# Mutating a minibinder against thioredoxin

Target sequence (thioredoxin): MKPMLLDFSATWCGPCRMQKPILEELEKKYGDKVEFKVVDVDENQELASKYGIHAVPTLIIQKDGTEVKRFMGVTQGSVLAAELDKLL

Starting binder sequence (75 residues): SLEETFERVKEIIRKGEPVDLLTISRTLYKLFVAFKKNRNYRKALEALQVVEKNYPFELADLEEEMEIPRRKIAQ

Folding the sequences together gives this model.
Amino acid sequence: MKPMLLDFSATWCGPCRMQKPILEELEKKYGDKVEFKVVDVDENQELASKYGIHAVPTLIIQKDGTEVKRFMGVTQGSVLAAELDKLL
Amino acid sequence: SLEETFERVKEIIRKGEPVDLLTISRTLYKLFVAFKKNRNYRKALEALQVVEKNYPFELADLEEEMEIPRRKIAQ
């Protein structure tokens, strides 16, 4: 299965707004190989709780339904790319 | 009540109690929205002032959102 990058986010969240263009650029490069999903924590409270989300943004990389890595706070595209490359 | 919740949140922050950043940011934002909906513009502004002082980077459009209650108070 394709790796997945989950972006746990909120509409009121300033740092989430900073993260968005980084993920948009990353998706241009990886979008055919990696699934990108945004999860609004206010609209998906049970899912956010299941993943233990305590700050936004929180970025989670999954492979075959298993969490591989997570990052709290604004994360540079190069850091994310390096982790995604390990799974491809 | 909204006021009781807000006073408790302010006390948590003042005492420096450990707090889940998502929880505190969401709660302050929800208090702002609720106070604004109830036309309690002084408390609505105060909620955002708490964010500005303690968590200045957590809310998008903080300056713009603070202008709403400021204009209403000035009327």

The site lay around the target's W12, just before its CGPC motif. It took in target loop residues T11 to C13, V41, D42 and I53 to V56, along with the helical residues G14, P15, R17 and Q45. The binder met this surface with its second helix, the nearby loop residue D20, and a loop segment running from E58 to D61.

All structures and binding effects were computed rather than measured, with a model scoring each interface. Each trial mutated the best design so far, initially the starting binder, and was compared with it.

## Trial 1: A60->E

The binder's loop residue A60, which formed a backbone-to-backbone hydrogen bond with target W12, became glutamate. Predicted affinity fell sharply, and the mutation was dropped. The model could not place the variant with confidence. Glutamate has the same backbone groups as alanine, so the likely problem was fitting a larger side chain where the two chains ran close together.

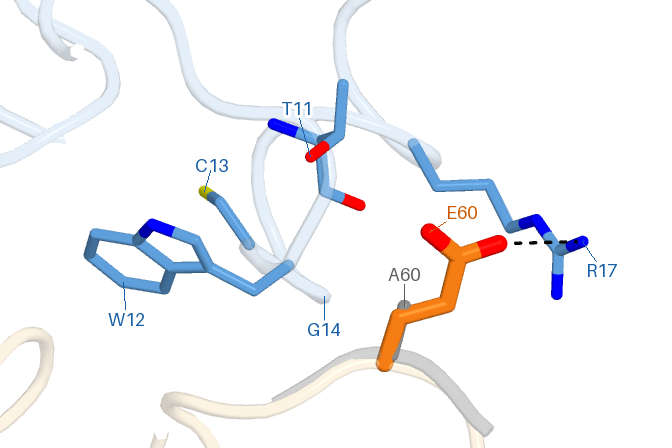
Binder mutation A60->E, with the old side chain in gray, the new one in orange, and target T11, W12, C13, G14 and R17 in blue. Throughout, dashed lines are the polar contacts of just the one model drawn; a bond that most other predictions lack is treated as absent in the text.

## Trial 2: Y29->G/L59->D

Binder Y29, in the second helix, and L59, in the loop, both rested against target W12. With glycine and aspartate in their places, the design ranked far lower and was set aside. No reliable binding mode emerged. Stripping hydrophobic cover from the tryptophan was a plausible cause, though the effects of the two mutations could not be separated.

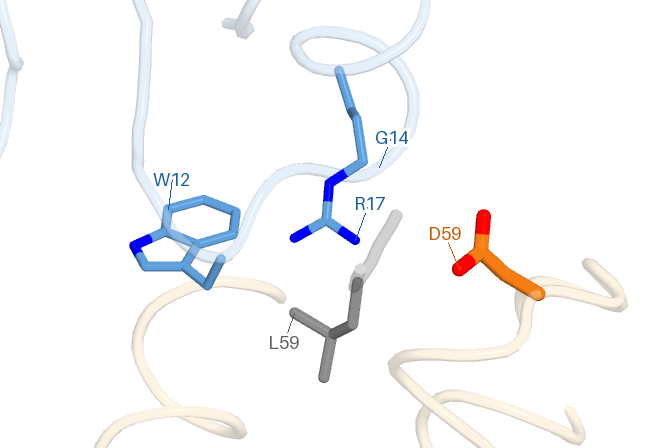
L59->D near target W12, G14 and R17, with the variant laid onto the earlier pose.

## Trial 3: D20->S

Serine replaced binder D20, which lay against target H54 and hydrogen-bonded to it. This was predicted to diminish binding greatly, so the aspartate stayed. The variant's position on the target was uncertain. The starting interface may have depended on a hydrogen bond that the shorter, neutral serine could not readily supply.

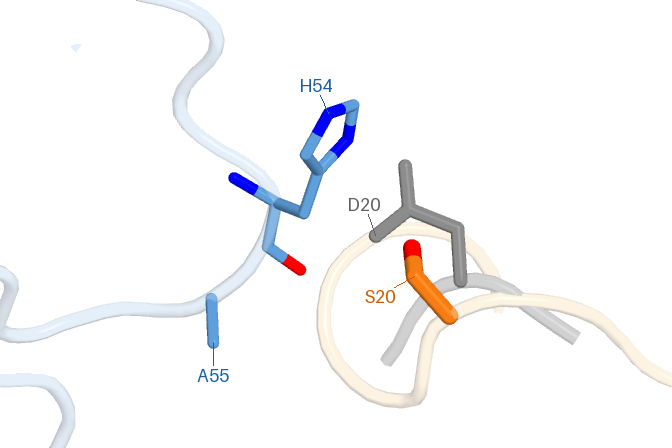
D20->S beside target H54 and A55, superimposed on the earlier pose.

## Trial 4: L21->S/L59->F

Binder L21, which only grazed target H54, became serine, while L59, against target W12, became phenylalanine. The pair was far inferior by the score and was discarded. Without a dependable model of the complex, the cause remained open. A rigid ring may have fitted poorly in the leucine's space, or serine may have weakened the helix.

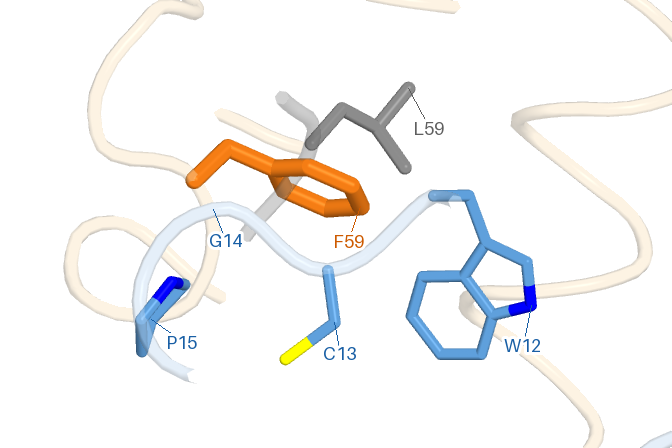
L59->F with target W12, C13, G14 and P15.

## Trial 5: A60->F

Binder A60, the backbone partner of target W12, was changed to phenylalanine. Predicted affinity decreased steeply, and alanine was retained. The model found no convincing placement. Since an acidic and an aromatic replacement had fared alike, size seemed a better explanation than charge.

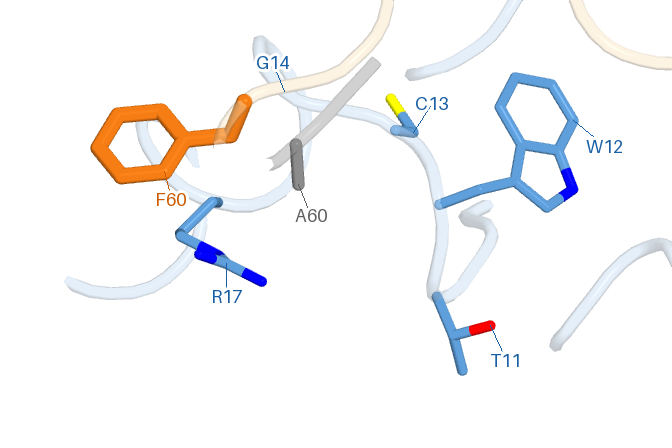
A60->F overlaid on the earlier pose, among target T11 to G14 and R17.

## Trial 6: L21->I/L22->M

Isoleucine replaced binder L21, at the edge of target H54, and methionine replaced L22. That second leucine nestled among target W12, V41, I53, H54 and V56, and its backbone hydrogen-bonded to that of H54. The variant ranked much lower and was not kept. Its contacts could not be read reliably. The close fit of L22 made its loss the likelier cause, although a beta-branched isoleucine could also have strained the helix.

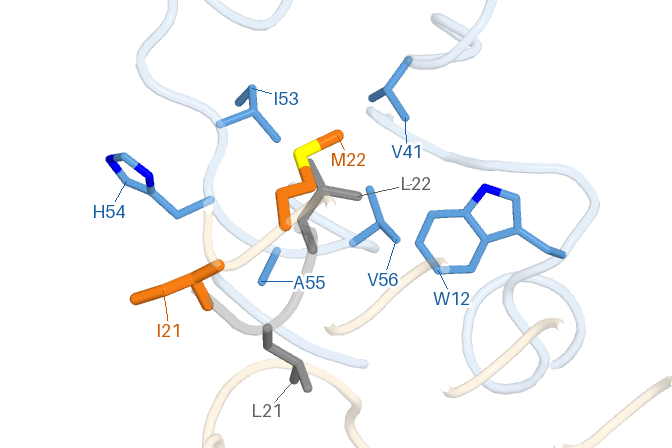
L21->I/L22->M with target W12, V41 and I53 to V56.

## Trial 7: L59->R

Binder L59, which leaned on target W12, was mutated alone to arginine. A large fall in predicted affinity followed, and the starting design stood. No trustworthy pose was obtained. A long, charged side chain was probably a poor substitute for compact hydrocarbon here, even though arginine can stack on tryptophan in other settings.

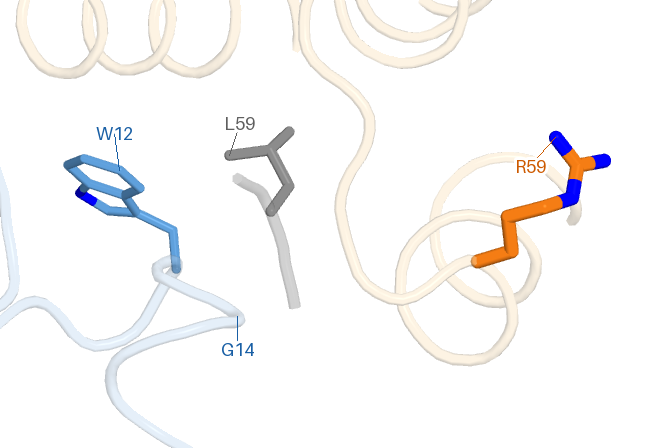
L59->R near target W12 and G14, placed on the earlier pose.

## Trial 8: L59->P/D61->N

In the binder's loop, L59 touched target W12 and D61 formed a salt bridge with target R17. Changing them to proline and asparagine was predicted to diminish binding severely, and neither was kept. The bound arrangement was unresolved. Proline restricts the backbone and asparagine lacks the charge for a salt bridge, so either could have been responsible.

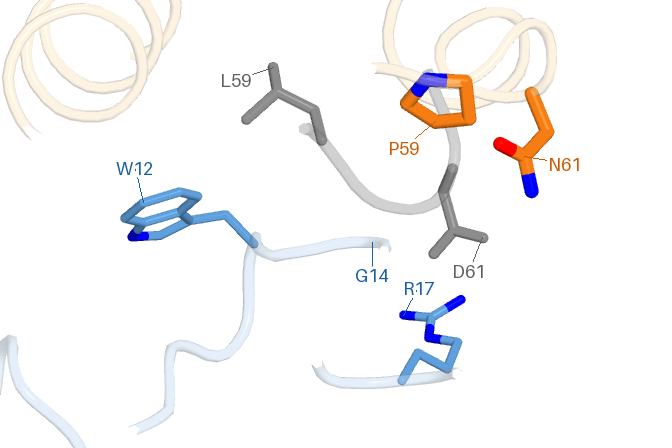
L59->P/D61->N laid onto the earlier pose, with target W12, G14 and R17.

## Trial 9: R26->I

Isoleucine replaced binder R26, which lay along target W12, hydrogen-bonded to the backbone of V41 and formed a salt bridge with D42. By the score, the result was greatly inferior, so arginine remained. The model could not dock this variant confidently. Isoleucine has neither a charge nor a side-chain hydrogen-bond donor, which suggested that the arginine's polar interactions mattered.

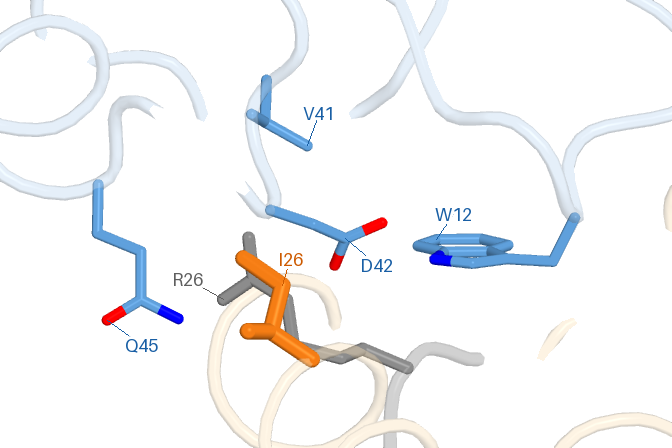
R26->I with target W12, V41, D42 and Q45.

## Trial 10: Y29->I/L59->M

Binder Y29 and L59, both in contact with target W12, became isoleucine and methionine. Predicted affinity fell a long way, and the pair was rejected. The placement of the binder was doubtful. Both replacements were hydrophobic, hinting that shape also counted at one or both positions.

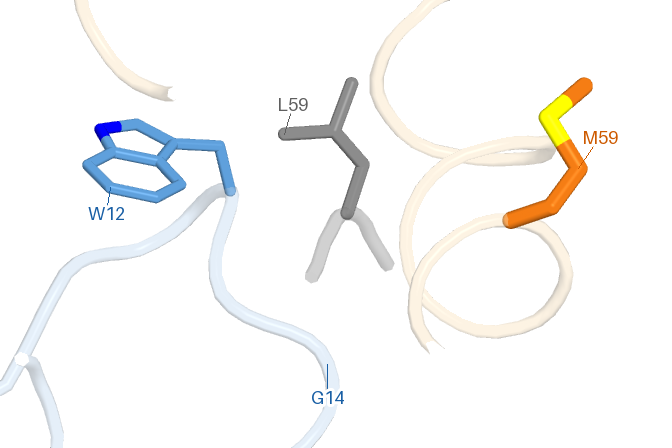
L59->M beside target W12 and G14, superimposed on the earlier pose.

## Trial 11: S25->L

Binder S25, a small polar residue in the second helix, touched target W12 and was changed to leucine. Predicted affinity rose sharply, making this the best design so far. L25 also sat against W12, while binder R26 lost its packing on that ring. Leucine probably covered the tryptophan with more nonpolar surface, and its stronger preference for helices may have helped.

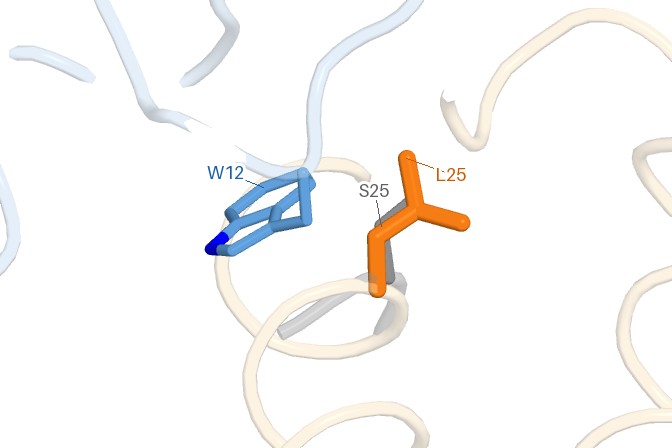
S25->L next to target W12.

## Trial 12: F57->V/E58->W

On the design carrying L25, valine replaced binder F57, which brushed target G14 and P15. Tryptophan replaced E58, whose backbone hydrogen-bonded to that of target G14. This variant ranked far lower and went no further. It had no dependable pose. A bulky tryptophan next to a beta-branched valine may have disturbed the loop shape needed for backbone pairing.

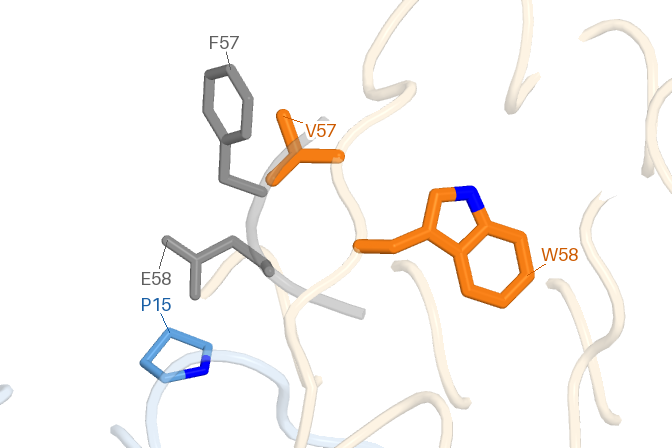
F57->V/E58->W near target P15, overlaid on the earlier pose.

## Trial 13: D20->S/K30->R

Binder D20, which by now rested on target H54 without its hydrogen bond, became serine. K30, in glancing contact with target Q45, became arginine. Together they were predicted to boost binding, and both were carried forward. S20 still lay against H54, and R30 formed a salt bridge with target D42.

The new charge pair was a plausible source of the gain, but K30->R was never tested alone. D20->S had been very costly in trial 3. It may have been easier to tolerate with L25 present and no hydrogen bond left to lose, or R30 may have offset its cost.

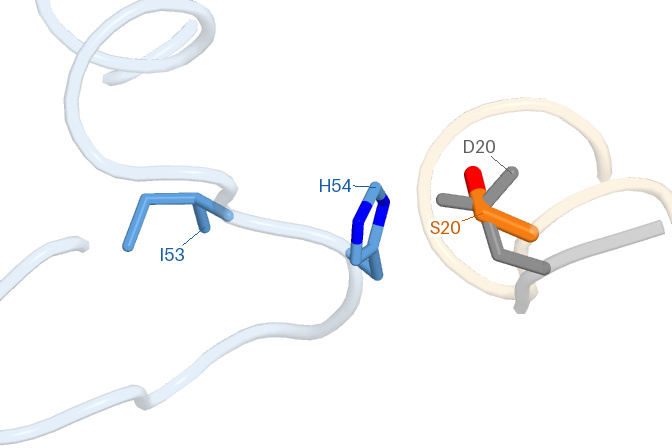
D20->S with target I53 and H54.

## Trial 14: E58->D/L59->H

Binder E58, paired through its backbone with target G14, was shortened to aspartate, and L59, on target W12, became histidine. Predicted affinity decreased greatly, leaving the best design so far unchanged. The complex could not be modelled with confidence. Harm from losing the leucine would fit the earlier variants at position 59, though aspartate might also have altered the loop.

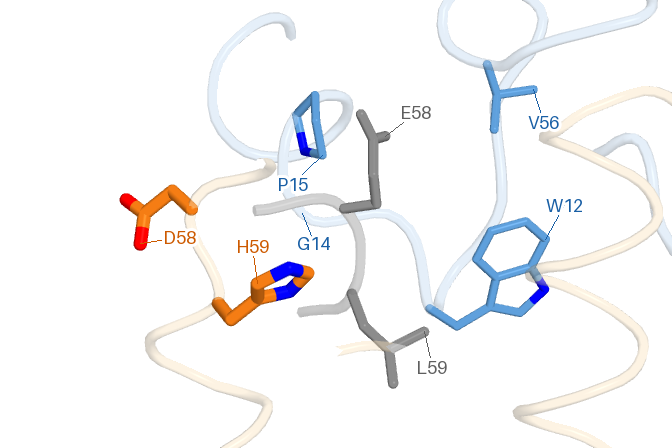
E58->D/L59->H placed on the earlier pose, with target W12, G14, P15 and V56.

## Trial 15: L59->K

Lysine alone replaced binder L59, the loop's hydrophobic contact with target W12. The variant was far inferior by the score and was dropped. K59 made no lasting contact, and the binder shifted. Binder L21 settled against target H54, and L22 and L25 against target A55. Meanwhile binder S20 left H54, and L22 lost both its backbone hydrogen bond to H54 and its packing on target V56. L59 thus appeared to help hold the whole binder in register.

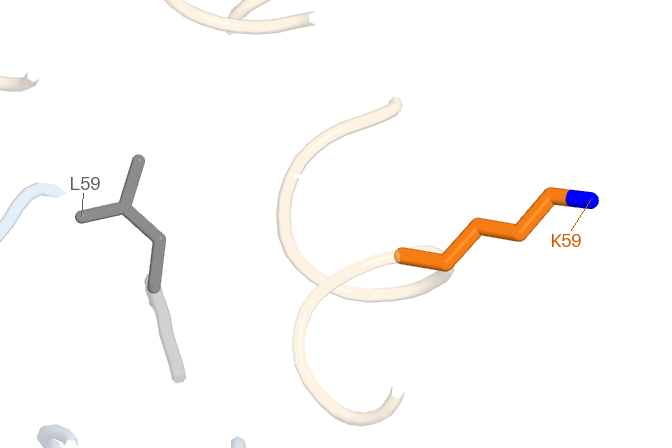
L59->K, with the old binder laid onto the new pose and no target residue close enough to draw.

## Trial 16: F57->G/P69->A

Glycine replaced binder F57, which just reached target P15, and alanine replaced P69, a fourth-helix residue with no stable target contact. Predicted affinity increased, and this became the best design so far. G57 only skimmed target G14 and P15, and A69 made no consistent contact, so these contacts did not explain the gain. Glycine may have let the loop relax, or removing proline may have steadied the helix.

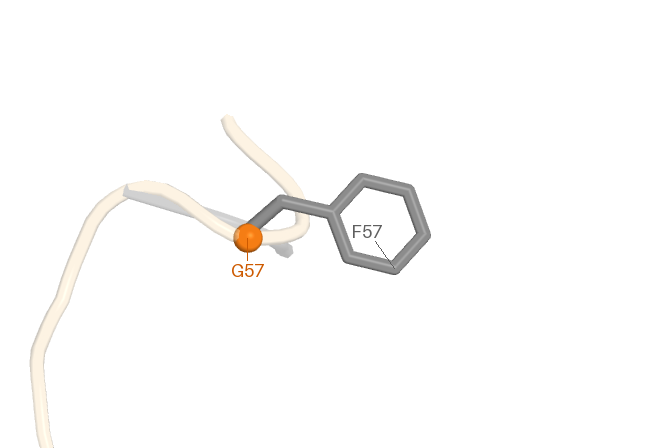
F57->G, with no target residue near enough to be shown.

## Trial 17: L21->T/L22->M

Binder L21, lightly touching target H54 and A55, became threonine. Methionine replaced L22, still seated among target W12, V41, I53, H54 and V56. The design ranked lower and was not adopted.

T21 had no persistent contact. M22 touched target W12, I53, H54 and A55, but lacked the leucine's packing on V41 and V56 and its backbone bond to H54. Binder S20 also parted from H54, and R26 lost its hydrogen bond to target V41. Methionine seemed to fit this hollow less well than leucine, but here, as in trial 6, position 21 had changed too.

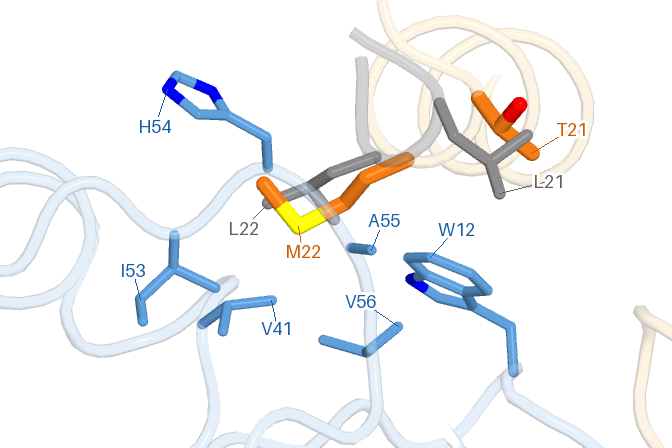
L21->T/L22->M among target W12, V41 and I53 to V56.

## Trial 18: T5->Q/V33->A

Binder T5, in the first helix, and V33, in the second, had no regular contact with the target and became glutamine and alanine. Predicted affinity was essentially unchanged, and the mutations were not carried forward. Neither new residue engaged the target, which probably explained the indifference.

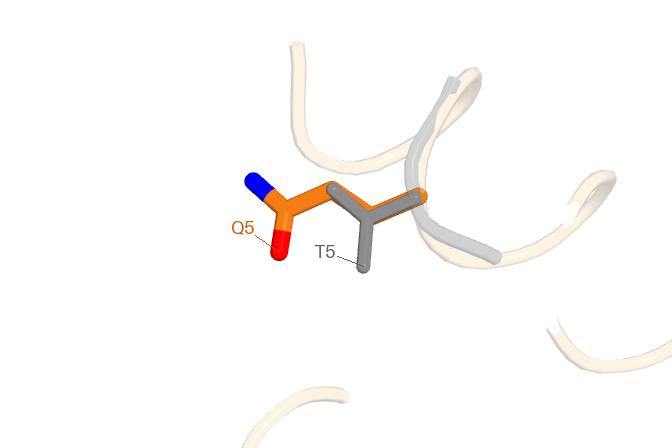
T5->Q, with no target residue within drawing range.

## The best design and what the target wants

The best design overall came from trial 16 and ranked far higher than the start. It carried D20->S/S25->L/K30->R/F57->G/P69->A.

Final binder sequence: SLEETFERVKEIIRKGEPVSLLTILRTLYRLFVAFKKNRNYRKALEALQVVEKNYPGELADLEEEMEIARRKIAQ

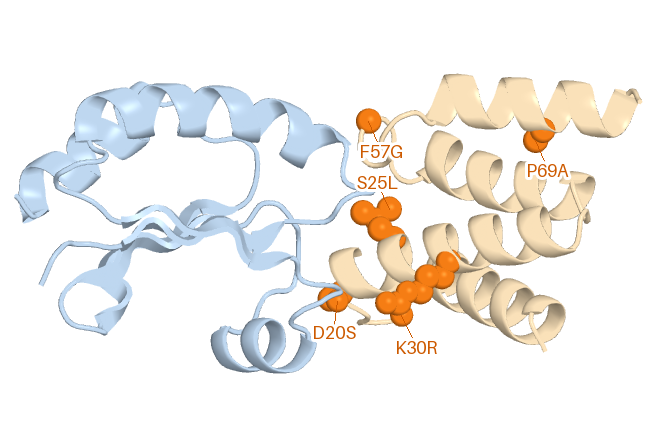
The whole final complex, with the target in pale blue, the binder in pale orange, and side chains that differ from the start as orange spheres.

This interface was modelled with confidence. Binder R26 again lay against target W12, and A60 packed against both W12 and R17 of the target.

Above all, the predictions favored a well-fitted hydrophobic surround for target W12, built from binder L22, L25, Y29 and L59. Leucine at 25 was the only mutation shown to raise predicted affinity by itself. L22 also filled the hollow lined by target V41, I53, H54 and V56, with binder S20 resting on H54 nearby.

Around this core, the favored design matched the target's charges, with binder R26 and R30 facing target D42 and binder D61 facing target R17. Backbone hydrogen bonds tied binder L22, E58 and A60 to target H54, G14 and W12, respectively. Position 60 appeared to need a small side chain, while position 57 needed no aromatic ring.

The predictions argued against larger residues at binder position 60, a positive charge at 59, isoleucine in place of R26, and D20->S alone in the starting design. Every variant that replaced L22, Y29, E58, L59 or D61 also ranked lower, even with chemically similar residues, although most of that evidence came from paired mutations.